# Designing a minibinder for a tRNA dimethyltransferase

The target is tRNA (guanine(26)-N(2))-dimethyltransferase from Halobacterium salinarum.

Target sequence: MDVSEGGVTVSVPTASGGGEGAADDVFFNATQELNRDLTVATLAAFREREPRAASYLDAMTASGIRGVRAANAGWDVTMADVDADAVELATSNLARNGLDGEVVARDANSLLHDHDRVLDVVDIDPFGSPMPFADAAFANARNLVCVTATDTAPLCGAHFESGVRKYSATPRNTNYHAEMGLRILLGALARTAARYDVGVTPILSHVSDHYVRTYLELDHRATDANAAVEQVGHVYHCQQCLSRDHEYGLVAAPRAECPRCGGHQVLTAGPLWLGPAHEEAFAASVREQLTREMGEASQAFHLLQTIEGELHEPTHYDQHRLYSQWGEPAVGMAEFLDQLRDAGLRASRTHFGGTTFKTDGGLAEVEAAVL

Starting binder: MKYKITMDLSSLDPREQRYFKRSVFRLVQEHKETVFGMQYDDDEEILTLYSTSSDIYDDVKMSAEFYDLDVILEEI

A model of the two together, with the target as the first chain:
Amino acid sequence: MDVSEGGVTVSVPTASGGGEGAADDVFFNATQELNRDLTVATLAAFREREPRAASYLDAMTASGIRGVRAANAGWDVTMADVDADAVELATSNLARNGLDGEVVARDANSLLHDHDRVLDVVDIDPFGSPMPFADAAFANARNLVCVTATDTAPLCGAHFESGVRKYSATPRNTNYHAEMGLRILLGALARTAARYDVGVTPILSHVSDHYVRTYLELDHRATDANAAVEQVGHVYHCQQCLSRDHEYGLVAAPRAECPRCGGHQVLTAGPLWLGPAHEEAFAASVREQLTREMGEASQAFHLLQTIEGELHEPTHYDQHRLYSQWGEPAVGMAEFLDQLRDAGLRASRTHFGGTTFKTDGGLAEVEAAVL
Amino acid sequence: MKYKITMDLSSLDPREQRYFKRSVFRLVQEHKETVFGMQYDDDEEILTLYSTSSDIYDDVKMSAEFYDLDVILEEI
């Protein structure tokens, strides 16, 4: 069946076609159109800052939709899949759009190791965890690595033991679990890149119910790798009062008791990324690259504006959860944020949810500002 | 308190109107505790929301900005 998005038309396997892919999840997921729209806009913004970037690898191409859209945006694409039928389909999809590209039946890790610093942008979008491909990507990519993870339950600590195995970290299922997942992933990626003397900078990241997506600019210097590792640390989360703090460093310092409420159930999470997950100016540049041919452009616009204003604090709060705990009716989000700012706190919405916010204040200061 | 939120989509072509309505529908799902009506007038090409809270207005306005659409908030 045929699907059109972002100015291209592709053939996808029968019974796919924009429905929820839960049963099959067979490589074309219509709910991923936002991810693909954002990717095209991100690549356009990246090329403005790095005009020499030209080559793009779609490492797990399946139907070829990512590679076809990148080719349509003017990238020199290579599209890979281990499945010869996927390679045939992706080749056909390039041709039907009048586009050129190389499509190969290769394992992504093997392909990457044959192309030492030849591929400017490497896009790792597998089923589940991207970590099996991270070493080859960081050893061999030149300018940018784009990563999607769809194993959100392991990442956020809901499937704790799987998260520990896959990310060499301790994720915790907190009330900011979407951000926990993003920061666990970023921390694992930064540590993996560093063993190849590669420093990563997250220039854009976003989370949905179905995936975590991040774009990592690369610097090939040991000093930059050291600087990236210095952004890794731990979060300490009180299960009783929900207060939290953090510390940079690879050596954790677990809390015997919560400094706010005296409770003894303080979780340690990490190692994870405590630094910025995006650059404000880059997010604005991506927003300027959105086009009217993109079906999710207005949603992407909204998302990027929210990210542009999002504070870099490593955890967020949920306004409705706080008001529920206080036994008080919530006010509107705009009024709530104004109350925090009037009390001298920094405050922003976050993209993690409709009622989520960040502030440089702790829970006691938030309570004093709004109650 | 009740609010009426109105958007004139006549400046958009039919494909863009479909995209924008889809985006608004997702925002309505995120605000389903307060939004109690969503109507589209095919003849006038006007999209209308009814809500007990103005919170969704801020989100709709952000999405509408991509298309340079005005969003009108009225207390009713």
């Amino acid at each position: 069946m045929d699907v059109s998005e972002g100015g291209v038309t592709v053939s996808v396997p029968t019974a796919s076609g924009g429905g929820e892919g839960a049963a099959d999840d067979v490589f074309f997921n219509a709910t991923q159109e936002l991810n693909r729209d954002l990717t095209v806009a991100t690549l356009a913004a990246f090329r403005e800052r790095e005009p020499r970037a030209a080559s793009y690898l779609d490492a797990m191409t399946a139907s070829g939709i990512r590679g076809v859209r990148a080719a349509n945006a003017g990238w020199d694409v290579t599209m890979a899949d281990v499945d010869a039928d996927a390679v045939e389909l992706a080749t056909s999809n390039l041709a039907r759009n009048g586009l050129d590209g190389e499509v190969v039946a290769r394992d992504a890790n093997s392909l990457l190791h044959d192309h030492d610093r030849v591929l400017d942008v490497v896009d790792i979008d597998p089923f589940g965890s991207p970590m099996p491909f991270a070493d080859a990507a960081f050893a061999n990519a030149r300018n940018l690595v784009c990563v999607t993870a769809t194993d959100t339950a392991p990442l956020c600590g809901a499937h704790f033991e799987s998260g520990v195995r896959k990310y060499s970290a301790t994720p915790r299922n907190t009330n900011y679990h979407a951000e926990m997942g993003l920061r666990i992933l970023l921390g694992a990626l930064a540590r993996t890149a560093a063993r190849y003397d590669v420093g990563v900078t997250p220039i854009l990241s976003h989370v949905s119910d179905h995936y975590v997506r991040t774009y990592l600019e690369l610097d090939h210097r040991a000093t930059d790798a050291n600087a990236a590792v210095e952004q890794v640390g731990h979060v300490y989360h009180c299960q009783q009062c929900l207060s939290r703090d953090h510390e940079y460093g690879l050596v954790a310092a677990p809390r015997a008791e919560c400094p706010r409420c005296g409770g003894h159930q303080v979780l340690t999470a990490g190692p994870l990324w405590l630094g910025p997950a995006h650059e404000e100016a880059f997010a604005a540049s991506v927003r300027e690259q959105l086009t009217r041919e993109m079906g999710e452009a207005s949603q992407a616009f909204h998302l990027l504006q929210t990210i542009e204003g999002e504070l870099h604090e490593p955890t967020h709060y949920d306004q409705h959860r706080l008001y529920s705990q206080w036994g008080e009716p919530a006010v509107g989000m705009a009024e709530f944020l104004d109350q925090l700012r009037d009390a001298g706190l920094r405050a922003s919405r976050t993209h993690f949810g409709g009622t989520t916010f960040k502030t440089d204040g702790g829970l006691a200061e938030v309570e004093a500002a709004v109650l | 308190m009740k609010y009426k939120i109105t958007m004139d989509l006549s400046s958009l072509d039919p494909r863009e109107q479909r995209y924008f309505k889809r985006s608004v529908f997702r925002l309505v799902q995120e605000h389903k505790e307060t939004v109690f009506g969503m109507q589209y007038d095919d003849d006038e090409e006007i999209l209308t929301l009814y809500s007990t809270s103005s919170d969704i207005y801020d989100d709709v306005k952000m999405s509408a900005e991509f298309y340079d659409l005005d969003v009108i908030l009225e207390e009713i």

All structures and binding outcomes here are computational predictions, and none has been measured.

1. Problem: Can you tell whether changing the binder's R to N at position 22, D to T at 59 and F to I at 66 damages the interface? Solution: Yes, binding likely suffers badly, so the starting binder remains the working design. R22 forms salt bridges with target E33 and E296, D59 pairs with target R349, and F66 nestles among target L290, T291, R292, A297, S298 and F301. The mutant cannot be placed reliably on the target. Losing two charges and an aromatic ring is a plausible cause, though their effects cannot be separated.

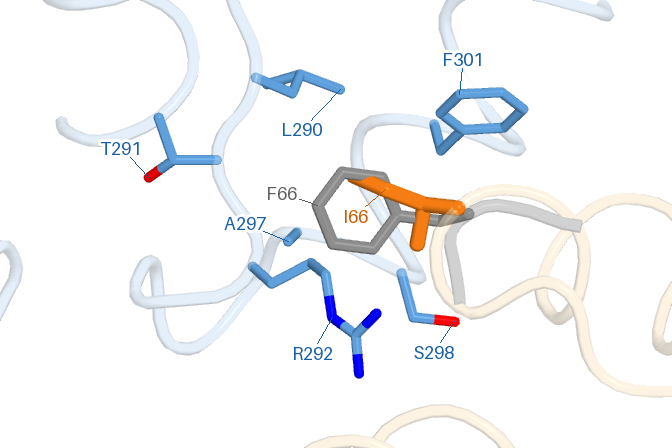
F to I at position 66 beside target L290, R292 and F301, with the old side chain gray, the new one orange and target residues blue. Dashes in these pictures mark polar contacts in a single prediction; the text goes by what most predictions agree on, which may be fewer bonds.

2. Problem: Does changing Y to K at position 19, F to H at 20, M to Q at 62 and Y to T at 67 leave binding intact? Solution: No, predicted binding is severely impaired, and the substitutions are dropped. Y19 normally rests against target M294 and G295, M62 against H302 and Q305, and Y67 against R292 and S298, while F20 only grazes S298. No dependable binding mode emerges, perhaps because the more polar replacements cover these surfaces poorly.

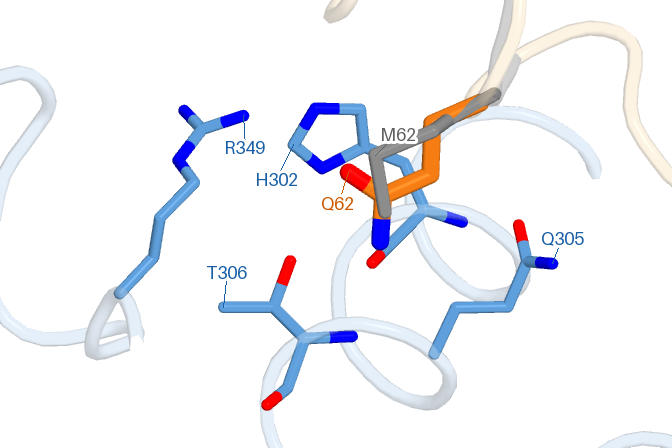
M to Q at position 62, overlaid on the working design's pose, near target H302, Q305, T306 and R349.

3. Problem: Does changing S to T at position 23 and S to A at 63 disrupt association with the target? Solution: No, association is predicted to improve, and both substitutions enter the working design. In the binder's first helix, T23 keeps serine's hydrogen bond to target S298 and, one methyl group larger, also leans on Q299. In the second helix, A63 sits more loosely against target S298. Binder Y19 also gains a hydrogen bond to target E33. The added contacts may explain the gain, but neither substitution is tested alone.

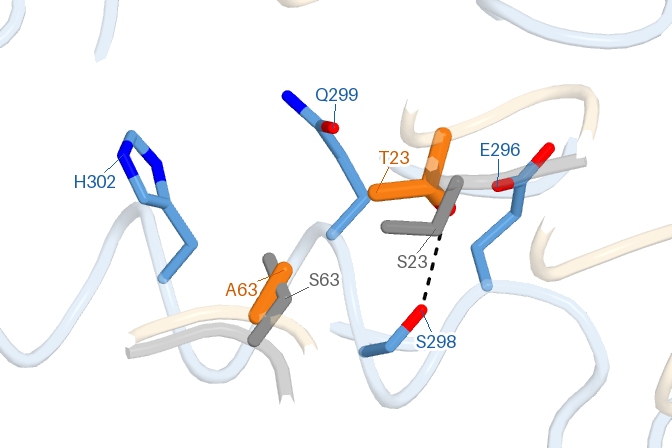
S to T at position 23 and S to A at 63, with target E296, S298, Q299 and H302.

4. Problem: Would changing L to S at position 12, Y to H at 19, T to R at 23 and F to Y at 66 damage the interface? Solution: Yes, binding likely suffers greatly, and the working design stands. L12 only brushes target R292, but Y19 and T23 hydrogen bond to target E33 and S298, and F66 lies against the patch around F301. A long arginine or an extra ring hydroxyl might fit poorly, though the modelled complex is too uncertain to say.

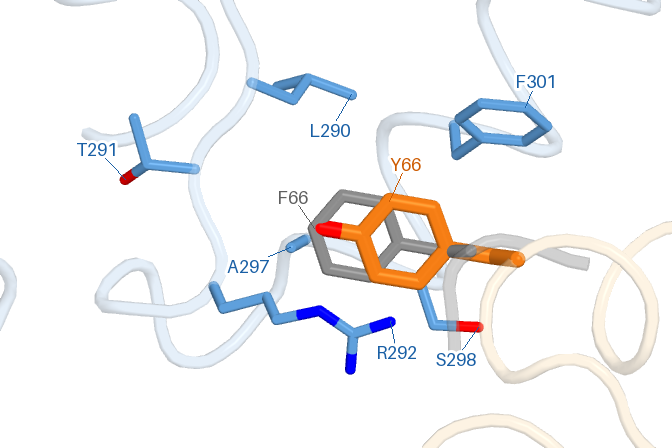
F to Y at position 66 among target L290, T291, R292, A297, S298 and F301.

5. Problem: Is binding left intact by L to W at position 12, Y to K at 19, E to T at 30 and D to Y at 59? Solution: No, it is predicted to weaken sharply, so nothing is kept. L12 and E30 are marginal to the interface, whereas Y19 bonds to target E33, and D59 to target H302 and R349. The mutant finds no convincing placement. Tyrosine cannot reproduce aspartate's salt bridge, which may be part of the cost.

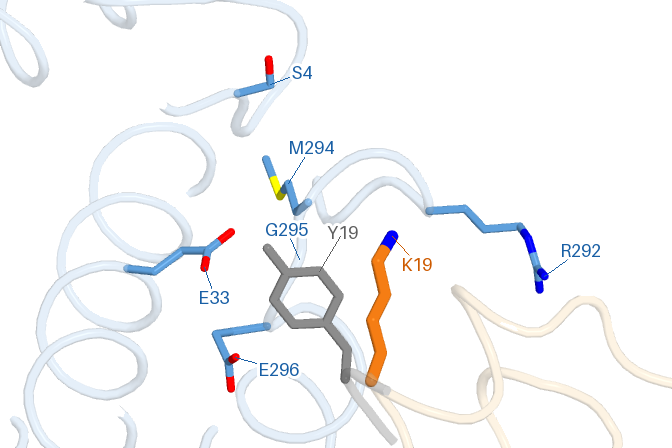
Y to K at position 19 near target E33, M294, G295 and E296.

6. Problem: Do K to R at position 21, D to W at 55, M to V at 62 and A to G at 64 disrupt association? Solution: No, modelled association is promoted, and all four join the working design. In the second helix, D55 touches just target G332 and M333, bonding to the latter's backbone. W55 touches both, reaches Q319, H320, F336, R349 and T355 too, and hydrogen bonds to the V331 backbone. Nearby, binder S53 gains a hydrogen bond to target H320, although Y19 loses its bond to target E33. V62 trades target T306 for F301, while positions 21 and 64 make no lasting contact. Tryptophan's broad ring looks the likeliest contributor, but it is not isolated here.

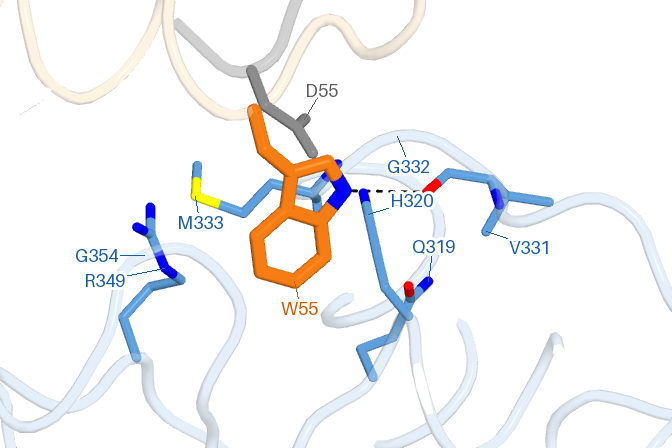
D to W at position 55 with target Q319, H320, V331, G332, M333 and R349.

7. Problem: Can you say whether T to H at position 23, E to N at 30, S to T at 53 and D to E at 58 damage the interface? Solution: Yes, binding likely suffers, and the mutant is set aside. H23 keeps the hydrogen bond to target S298 and even reaches H302. However, the loop residue T53 loses serine's bond to target H320, E58 leaves target M333, and N30 gives up a faint contact with target G353 and G354. These losses may outweigh whatever histidine adds.

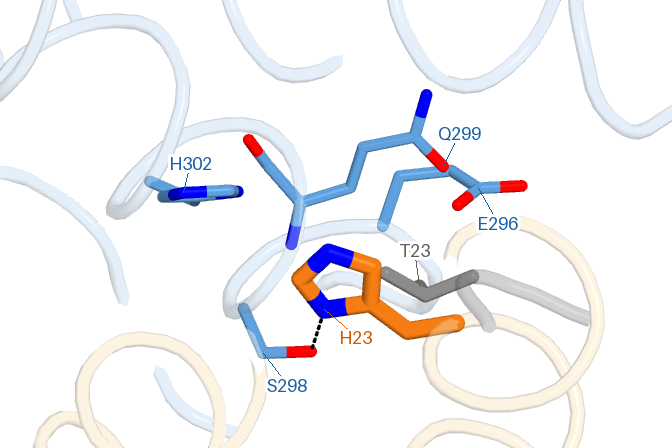
T to H at position 23 beside target E296, S298, Q299 and H302.

8. Problem: Do T to V at position 23 and W to D at 55 leave binding intact? Solution: No, they greatly impair predicted binding, and neither is kept. Valine resembles threonine in shape and still touches target Q299, but has no hydroxyl for S298. D55 retreats to target G332 and M333, and binder S53 releases target H320, although the binder's own E33 now bonds to it. The result suggests that the broad ring, the hydroxyl or both matter.

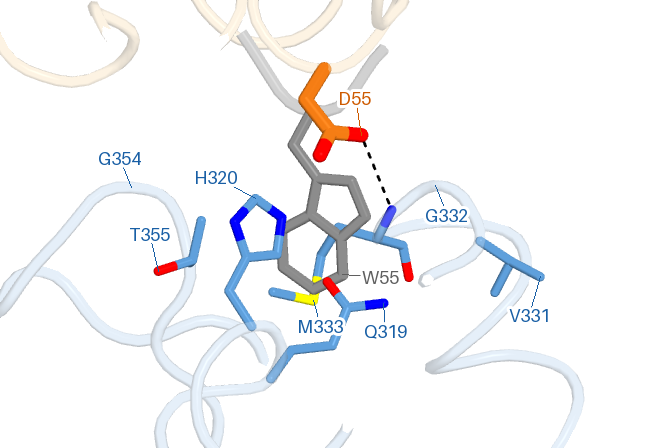
W to D at position 55 near target Q319, H320, G332, M333 and T355.

9. Problem: Is association disrupted by T to S at position 23 and A to S at 63? Solution: No, predicted association is essentially unaffected, and the working design keeps T23 and A63. S23 still hydrogen bonds to target S298 and touches Q299, while S63 settles against target S298. This undoes the third mutant's substitutions at little cost, so their advantage seems to depend on the rest of the binder.

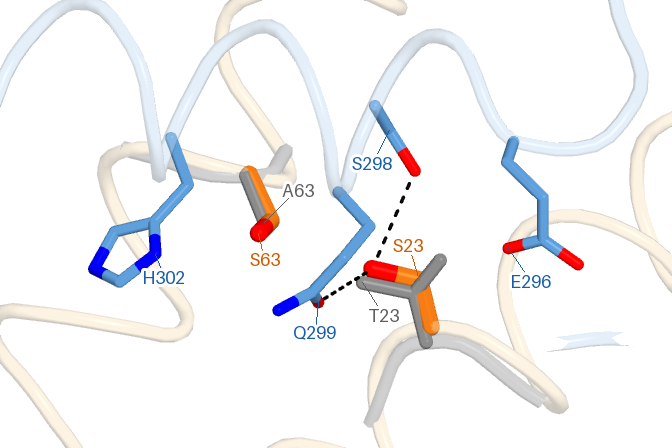
T to S at position 23 and A to S at 63, with target E296, S298, Q299 and H302.

10. Problem: Would Y to K at position 19, H to Y at 31, W to D at 55 and V to D at 62 harm the interface? Solution: Yes, binding likely suffers heavily, so the working design is unchanged. K19 gains salt bridges to target E33 and E296, but binder R22 loses its own to E33. Y31 swaps contact with target G354 for a hydrogen bond to R349. Meanwhile tryptophan's wide footprint disappears, D62 lets go of target F301 and H302, and T23 loses its bond to target S298. The new polar contacts apparently cannot make up the difference.

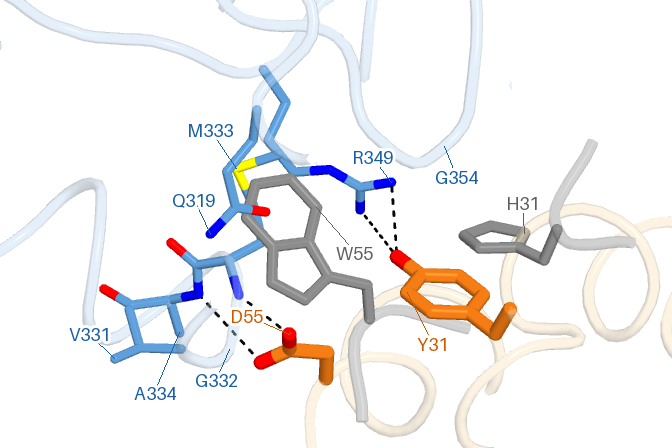
W to D at position 55 and H to Y at 31, with target Q319, M333, R349 and G354.

11. Problem: Does binding stay intact with T to S at position 23, L to F at 27, W to D at 55 and A to S at 63? Solution: No, it is expected to weaken, and the mutant is discarded. F27 adds target Q299 to leucine's contact with H302. S23 shifts its hydrogen bond to target Q299, S63 bonds to target S298, and binder D58 gains a salt bridge to target R349. Yet D55 holds only the target's M333 backbone, which again points to the missing tryptophan.

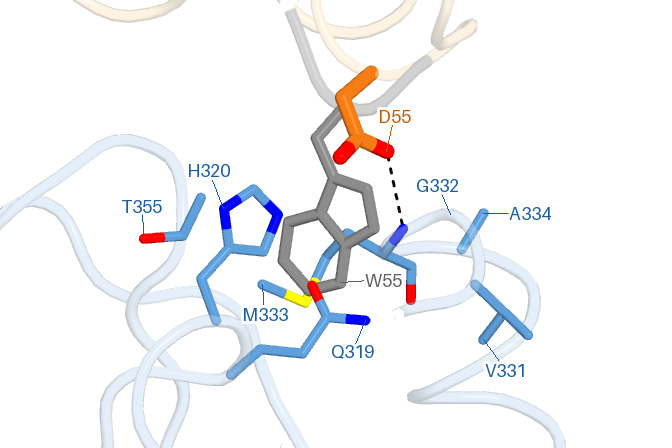
W to D at position 55 beside target H320, V331, M333 and A334.

12. Problem: Do Y to R at position 19, T to A at 23 and W to D at 55 disrupt association? Solution: Yes, computed association is strongly disrupted, and none carries forward. R19 stays against target G295 and adds a hydrogen bond to the R292 backbone, but binder R22 loses target E33. Alanine has no hydroxyl to offer target S298, and D55 covers only target G332 and M333. As in the eighth mutant, removing ring and hydroxyl together appears costly.

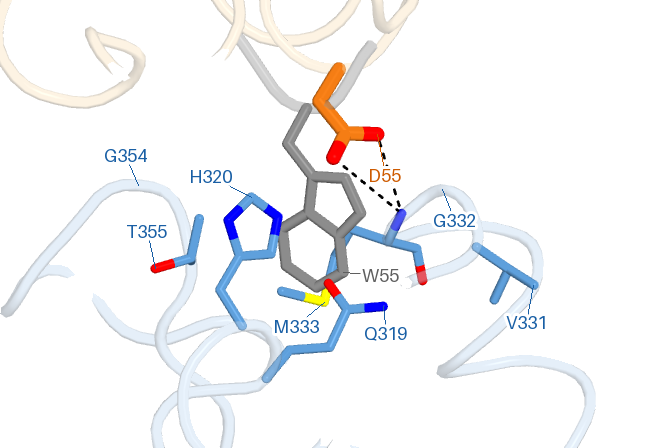
W to D at position 55 with target Q319, H320, G332, M333 and G354.

13. Problem: Can you tell whether E to D at position 16, T to S at 23, W to D at 55 and F to K at 66 damage the interface? Solution: Yes, binding likely suffers severely, and the working design stays. No trustworthy complex emerges. The shorter D16 might miss E16's salt bridge to target R292, but the stronger suspicion falls on replacing both broadly packed rings, W55 and F66, with charged side chains.

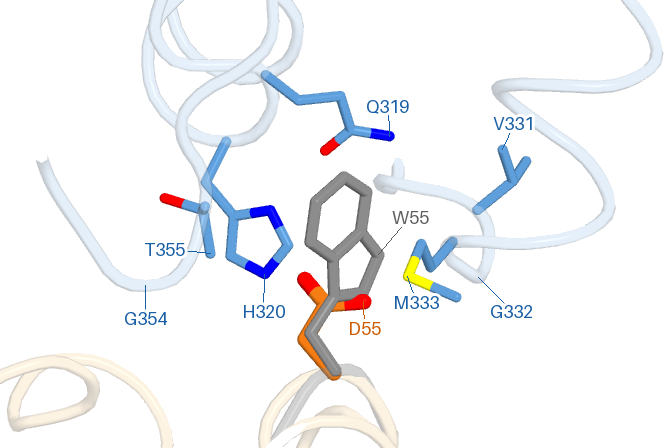
W to D at position 55, overlaid on the working design's pose, near target Q319, H320, M333 and T355.

14. Problem: Do R to K at position 22, D to G at 59, F to M at 66 and Y to F at 67 leave binding intact? Solution: No, predicted binding falls steeply, and all four are dropped. The binder's placement is uncertain, so only the old contacts offer clues. Glycine removes D59's links to target H302 and R349 and may loosen the helix. Even the milder substitutions could disturb R22's salt bridges to target E33 and E296, or the fit of F66 and Y67 against target R292 and S298.

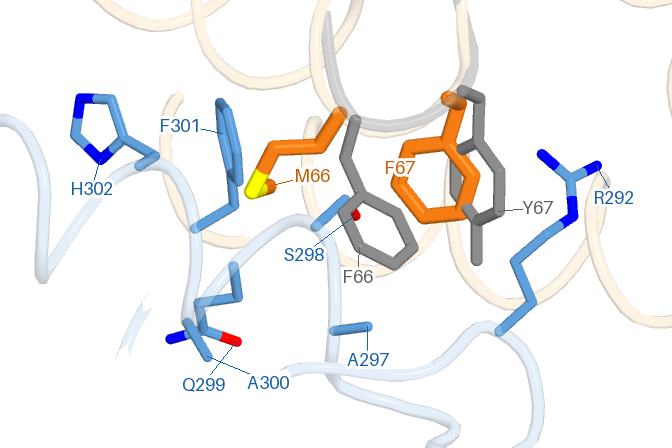
F to M at position 66 and Y to F at 67, overlaid on the working design's pose, near target R292, A297, S298 and F301.

15. Problem: Does changing I to V at position 5, R to K at 26 and E to K at 44 disrupt association? Solution: No, association is predicted to strengthen, and this becomes the working design. In the first helix, K26 keeps arginine's hydrogen bond to target Q299 and recovers a salt bridge to E296 seen in the starting binder. Binder R22 also regains a bond to the target's G295 backbone, and E65 its contact with target F301. Positions 5, in a strand, and 44, in a loop, have no stable target contacts, so K26 is the most direct explanation, though it is not tested alone.

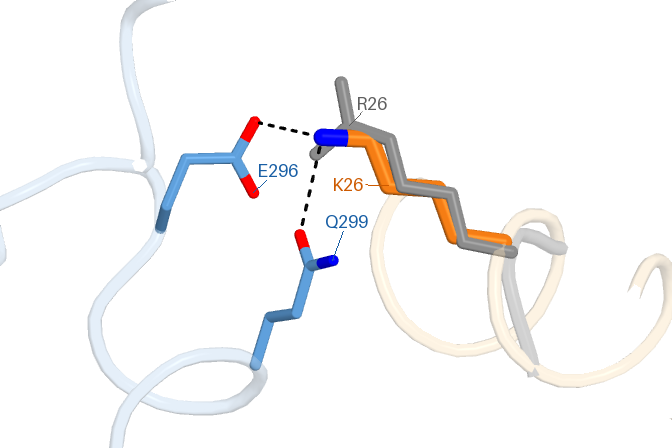
R to K at position 26 beside target E296 and Q299.

This last mutant is the best design overall, with predicted binding far better than the starting binder's. It combines the substitutions of mutants 3, 6 and 15.

Final binder: MKYKVTMDLSSLDPREQRYFRRTVFKLVQEHKETVFGMQYDDDKEILTLYSTSSWIYDDVKVAGEFYDLDVILEEI

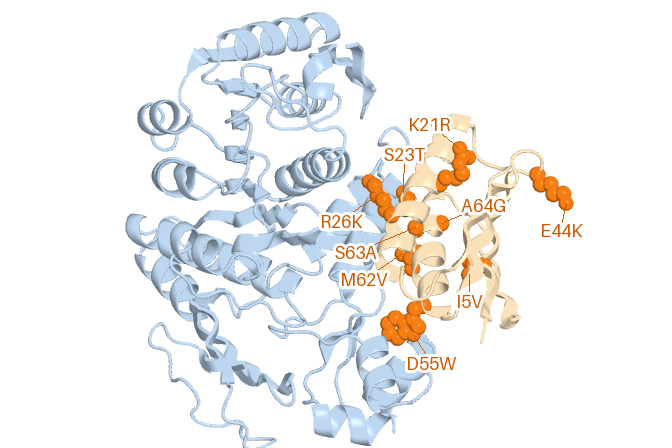
The final complex, with the target pale blue, the binder pale orange and side chains that differ from the start shown as orange spheres.

For this target, the predictions favor two aromatic anchors on the binder's second helix. Tryptophan at 55 spreads over the surface around target H320, M333 and F336, with binder S53 bonding to H320 alongside it. Phenylalanine at 66 covers the patch around target R292 and F301. Between them, the favored designs have aspartate at 59 for target H302 and R349, and a nonpolar side chain such as valine at 62.

On the first helix, the predictions favor complementary charges: E16 for target R292, R22 for target E33 and E296, and K26 for target E296. A small hydroxyl side chain at 23, threonine or serine, suits target S298. Tyrosines at 19 and 67 remain in every favored design.

The predictions argue against shrinking or charging the anchors, removing the acid at 59, or trading broad packing for scattered polar contacts. Because every mutant carries several substitutions, these preferences are inferences from the pattern as a whole.